User: Which surface does this 72-residue minibinder cover? Its target is an alphaproteobacterial precorrin-8X methylmutase CobH/CbiC domain-containing protein.

Target: MSLNYIKNPDEIYQRSFEIVQNEADLSRFGTEEAKVATRIIHASGMPEICNDLKFSPTVINEVLSAISRNAKIICDCNMVTSGISISNDSNLRAHCFLDHPSVLSIANIEQTTRSAAQVTLWREHQAGAIIVIGNAPTALFRIIEEIESGAPMPSAILGFPVGFVGAAESKEALAKTTLKIPHITLFGRRGGSAIAAAAINALIRISIGQDTE

Starting binder: MSLREELLEMFREFLRRKGPKYEPLIEEYIAELEQLFADASDEESYMRMFNFLSVFGYADFFDEFNRRRRSR

Reply: It covers the target's N-terminal segment, the stretch from His42 to Met46, and helices bearing Met79 and Ala194. All structures here are computed, and gains, losses or ties in binding likewise come from calculation rather than measurement.

User: The starting binder is the baseline. What about E28Y with V55F? Glu28 touches target Met79, and Val55 target Ala194.

Reply: The pair is predicted to bind far worse. Tyr28 only grazes the target, while Phe55 presses against target Ala43, Gly83, Ala194, Ala197 and Ala198. Crowding is plausible, though either substitution could be responsible.

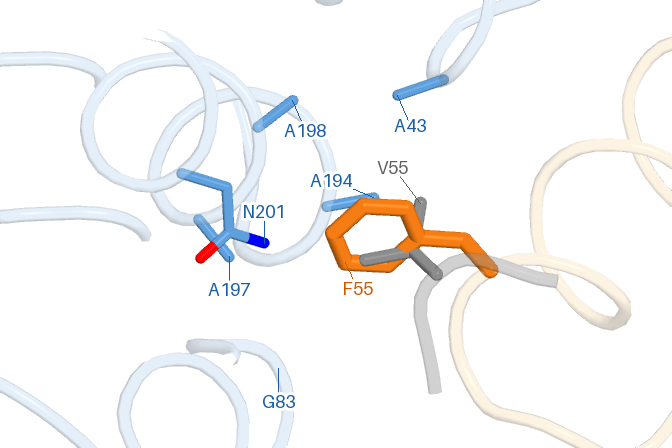
V55F is shown near target Ala43, Ala194 and Ala197, with the old side chain gray, the new orange and target residues blue. Throughout, dashed lines are the polar contacts of just the one model drawn; some don't hold up in repeat predictions, and the text doesn't count them.

User: And N51G? Asn51 contacts target Ala43 and hydrogen-bonds to target Ser16 and the His42 backbone.

Reply: The calculation favors it, making it the baseline. Gly51 gives up those bonds, but neighboring Phe52 gains a backbone-to-backbone hydrogen bond with target Ala43. Removing the side chain probably lets the helix settle closer.

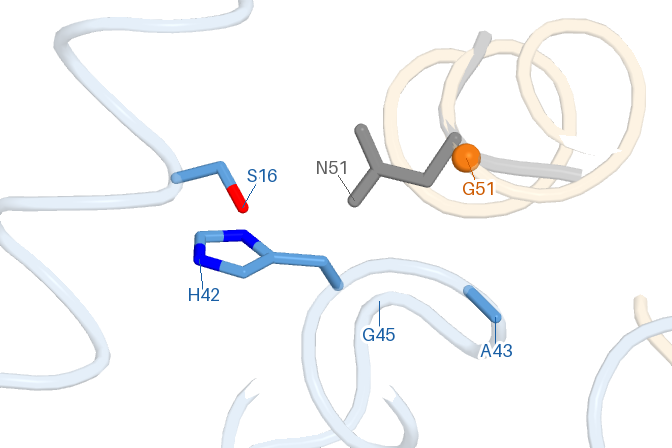
N51G is shown with target Ser16, His42 and Ala43.

User: What does R48A do? Arg48 lies along target Ser44, Gly45 and Met46, near the like-charged target Arg190.

Reply: Predicted binding is worse. Alanine hardly reaches the target, and binder Asp39 loses its salt bridge to target Arg190. Arginine's long side chain apparently outweighs any repulsion.

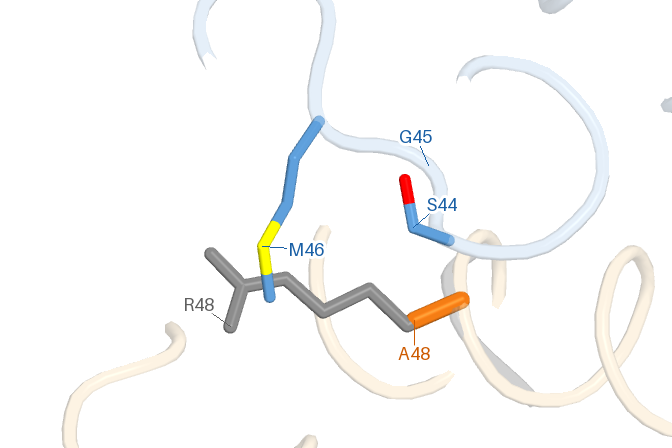
R48A appears beside target Ser44, Gly45 and Met46.

User: Next are F56E and R69M. Phe56 covers target Met79, Gly83, Ser193 and Ala194; Arg69 skims target Leu3.

Reply: This design is strongly disfavored. The binder shifts, with Glu56 forming a salt bridge to target Arg39 and a hydrogen bond to target Asn201, and Met69 meeting target Tyr5. The new bonds probably cannot replace the ring's nonpolar contact.

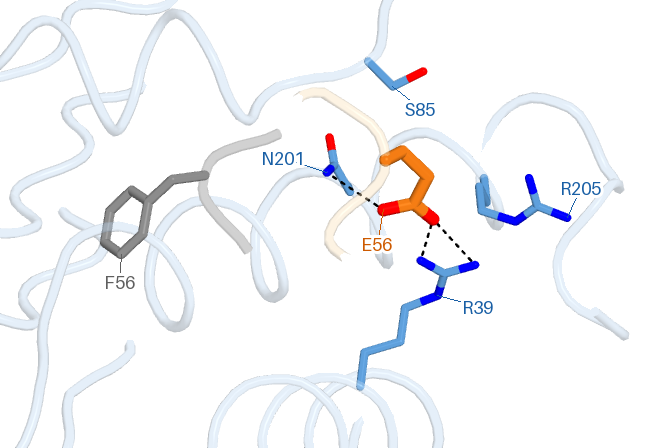
F56E is shown near target Arg39 and Asn201, with the old binder laid onto the new pose.

User: Suppose R48A comes with N66D? Arg48 lines target Ser44 to Met46, and Asn66 hydrogen-bonds to the target Lys7 backbone.

Reply: It is predicted to bind worse. Ala48 again loses most contact, and Asp66, lacking an amide donor, loses the hydrogen bond. R48A is disfavored alone, so the cost of N66D is unclear.

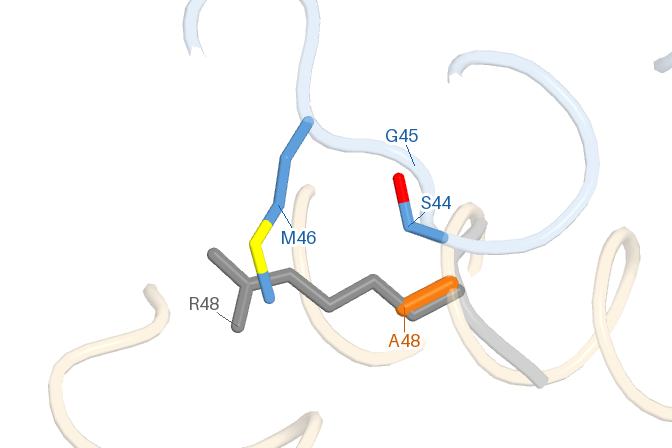
R48A is drawn with target Ser44, Gly45 and Met46.

User: How about E32N and Y46W? Glu32 touches target Met79 and hydrogen-bonds to target Ser193, both side chain and backbone. Tyr46 contacts target Ile6 and Ile12.

Reply: Together they are heavily disfavored. Trp46 keeps much of tyrosine's contact, whereas Asn32 retains only target Met79. The shorter, neutral side chain's lost hydrogen bonds are the likelier cause.

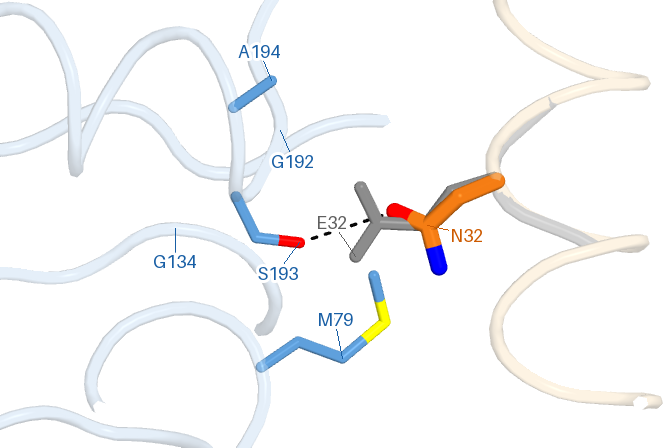
E32N is shown near target Met79, Gly192 and Ser193.

User: And Y29H with F56L? Both original rings rest against target Met79, with Phe56 also reaching target Gly83, Ser193 and Ala194.

Reply: The calculation disfavors them. Both replacements keep target Met79, but Leu56 loses target Gly83 and Ser193. Reduced coverage may matter, as may histidine's polarity.

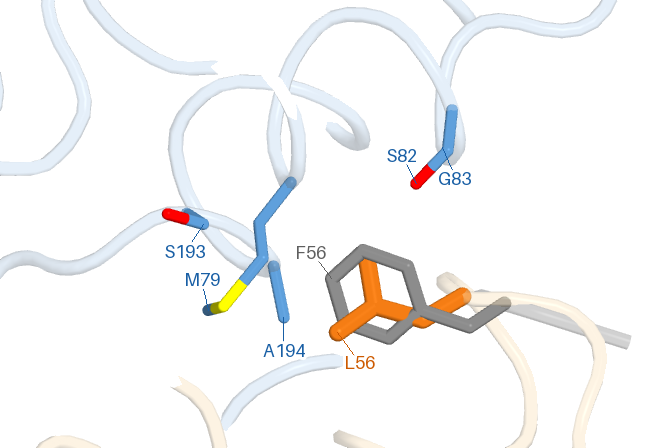
F56L appears with target Met79, Gly83, Ser193 and Ala194.

User: What of L36I and F65L? Leu36 brushes target Ser44 and Met46; Phe65 has no lasting target contact.

Reply: This design is predicted to bind worse. Ile36 loses touch, and Leu65 just reaches target Ile6. Such faint contacts explain little.

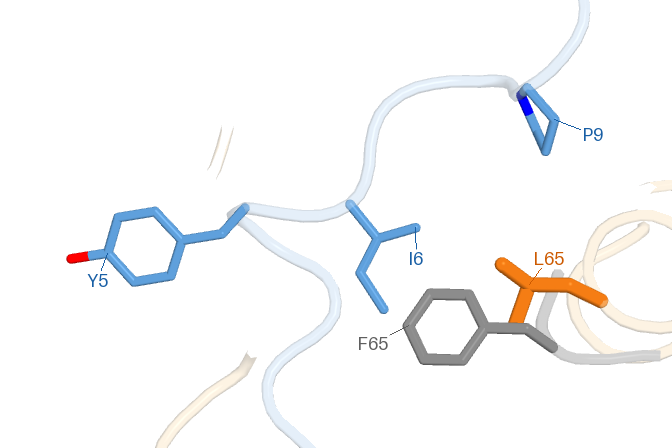
F65L is shown near target Tyr5, Ile6 and Pro9.

User: Does D42R matter? Asp42 only grazes target Leu3.

Reply: It is disfavored. Arg42 grazes the same residue, but the binder shifts, and its Tyr46 and Met47 leave target Ile12. Local contacts do not explain why.

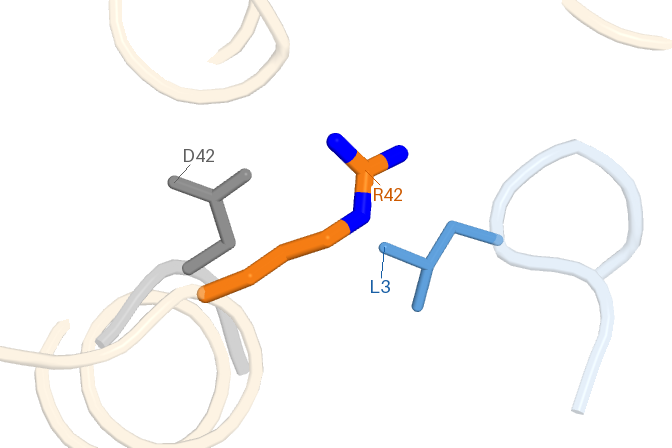
D42R is drawn beside target Leu3.

User: Now Y29F and Q35I. Tyr29 sits against target Met79, and Gln35 skims target Val162.

Reply: The pair is predicted to bind better and becomes the baseline. Phe29 keeps target Met79, Ile35 settles against target Val162, and binder Glu32 adds a hydrogen bond to target Asn135. Nonpolar side chains plausibly suit these nonpolar partners, though their contributions cannot be separated.

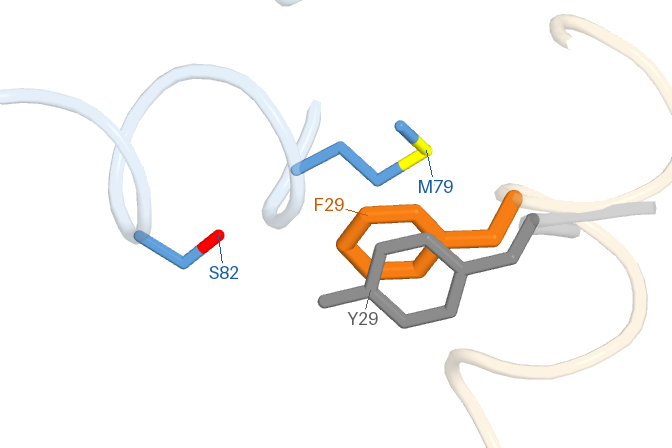
Y29F is shown with target Met79 and Ser82.

User: What about L3I with D42W? Neither original residue holds a target contact in this baseline.

Reply: The prediction is worse binding. Ile3 meets target Leu3, and Trp42 brushes target Leu3 and Tyr5. Binder Asp39 loses its salt bridge, perhaps outweighing these gains.

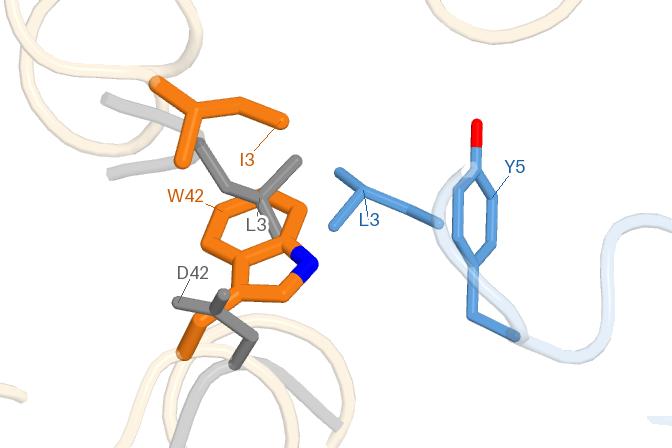
L3I and D42W appear near target Leu3 and Tyr5.

User: And L3I with R48D? Leu3 is out of contact, while Arg48 follows target Ser44 to Met46.

Reply: This design is predicted to bind far worse. Ile3 makes no lasting contact, Asp48 scarcely reaches the target, and the Asp39 salt bridge disappears. As with alanine, lost reach probably hurts; negative charge may add to the cost.

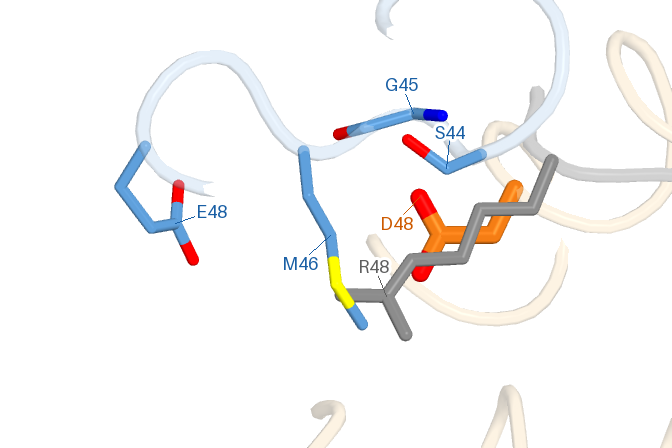
R48D is shown with target Ser44, Gly45, Met46 and Glu48.

User: Consider E32T and F65M. Glu32 hydrogen-bonds to target Asn135 and Ser193; Phe65 brushes target Tyr5.

Reply: The calculation strongly disfavors them. Thr32 makes none of those bonds, and Met65 loses contact. Threonine, like asparagine, seems too short, although neither is tested alone.

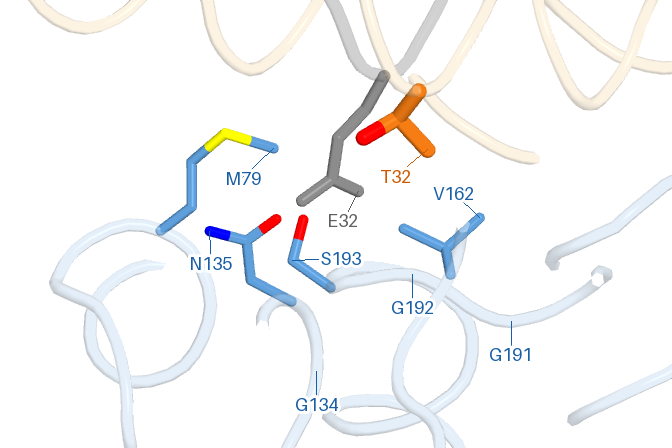
E32T is drawn near target Asn135, Gly192 and Ser193.

User: What happens with A38E? Ala38 has no persistent target contact.

Reply: Predicted binding is about the same, so Ala38 stays. Glu38 reaches target Phe164, but a carboxylate probably gains little against a nonpolar ring.

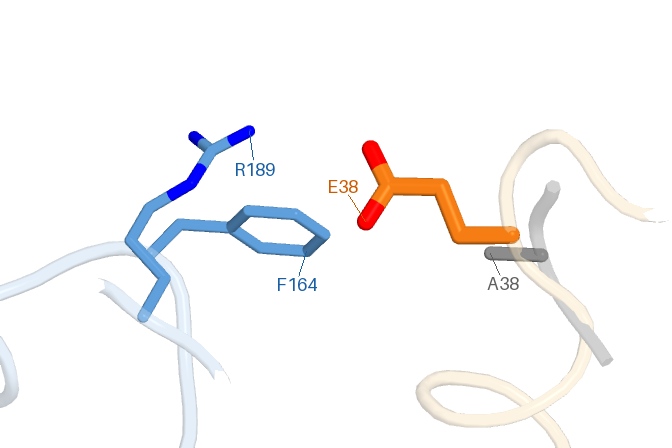
A38E appears with target Phe164 and Arg189.

User: How do F50Y and F65E fare? Phe50 nestles among target Pro9, Ile12 and Tyr13; Phe65 grazes target Tyr5.

Reply: They are disfavored. Tyr50 loses target Pro9, Glu65 makes no lasting contact, and binder Glu32 loses its bond to target Asn135. The hydroxyl may suit this nonpolar patch poorly, but F65E could also contribute.

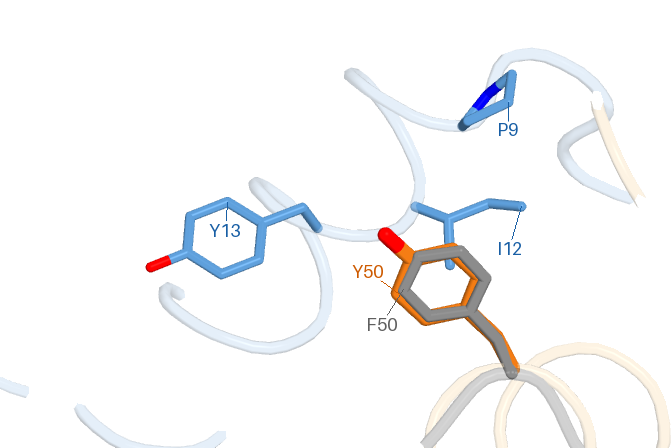
F50Y is shown with target Pro9, Ile12 and Tyr13.

User: And Y22F? Tyr22 stays clear of the target.

Reply: The calculation finds essentially no change, and Tyr22 is retained. Phe22 also stays clear, so the hydroxyl seems unimportant for binding.

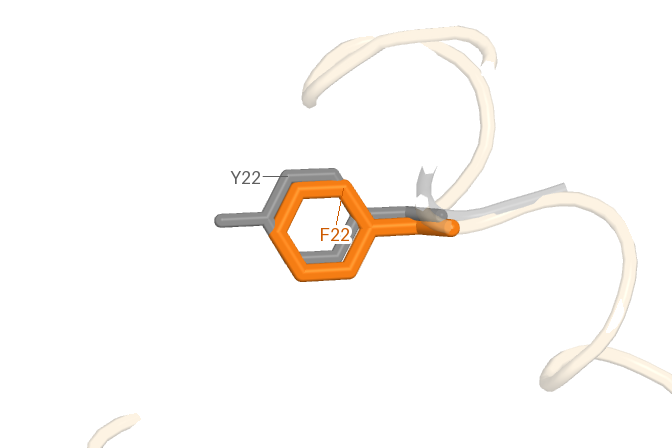
Y22F is shown with no target residue close enough to draw.

User: What about F37L with Y58L? Neither ring has a steady target contact.

Reply: This design is favored and becomes the baseline. Neither leucine engages the target, so contacts offer no explanation; the binder's own packing may change.

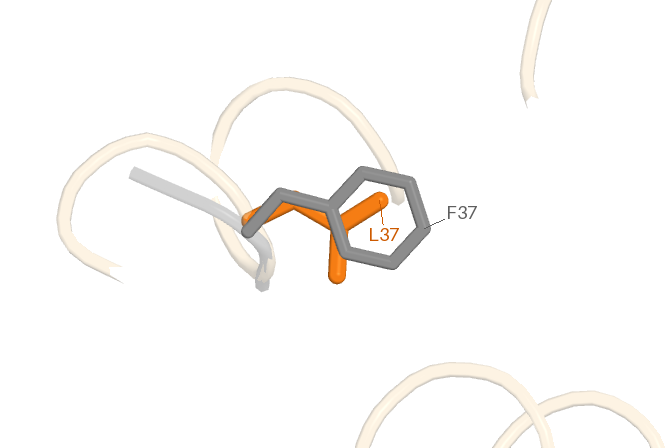
F37L is shown with no target residue within drawing range.

User: And L25F with D39W? Leu25 touches target Asn78, and Asp39 forms the salt bridge with target Arg190.

Reply: They are predicted to bind worse. Phe25 keeps its partner, but Trp39 loses target contact. The missing charge pair is the likelier cause.

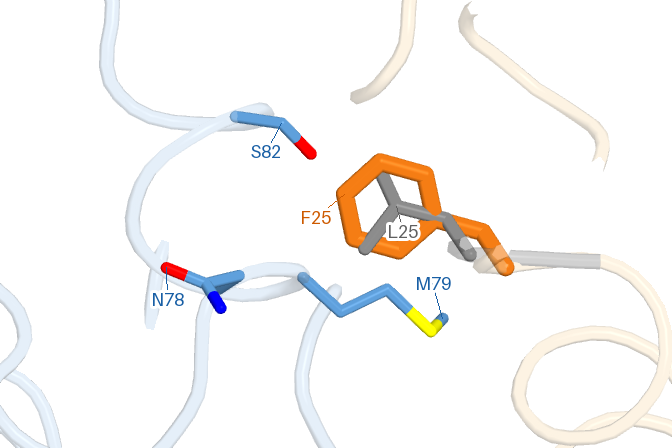
L25F appears near target Asn78, Met79 and Ser82.

User: Which design is best overall, and what does this target want?

Reply: The best carries Y29F, Q35I, F37L, N51G and Y58L, and is predicted to bind far better than the start.

Final binder: MSLREELLEMFREFLRRKGPKYEPLIEEFIAELEILLADASDEESYMRMFGFLSVFGLADFFDEFNRRRRSR

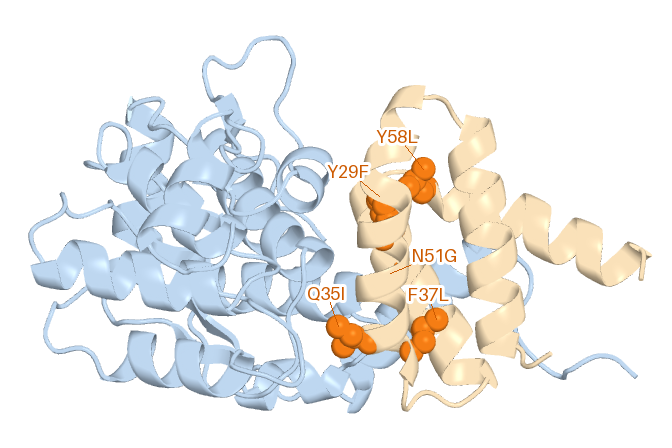
The final complex shows the target in pale blue, the binder in pale orange and the substituted side chains as orange spheres.

The predictions favor nonpolar coverage: Phe29, Phe52 and Phe56 around target Met79, Ile35 against target Val162, and Phe50 among target Pro9, Ile12 and Tyr13. They favor Glu32 reaching target Asn135 and Ser193, Asp39 pairing with target Arg190, and a long Arg48 along target Gly45 and Met46. Where the binder passes target Ala43, they favor glycine at 51 and probably a compact Val55.

They argue against shortening binder positions 32 or 48, shrinking or charging 56, removing the charge at 39, and placing arginine at 42. Only the preferences at 42, 48 and 51 rest on single substitutions; the others are inferred from pairs or modelled contacts.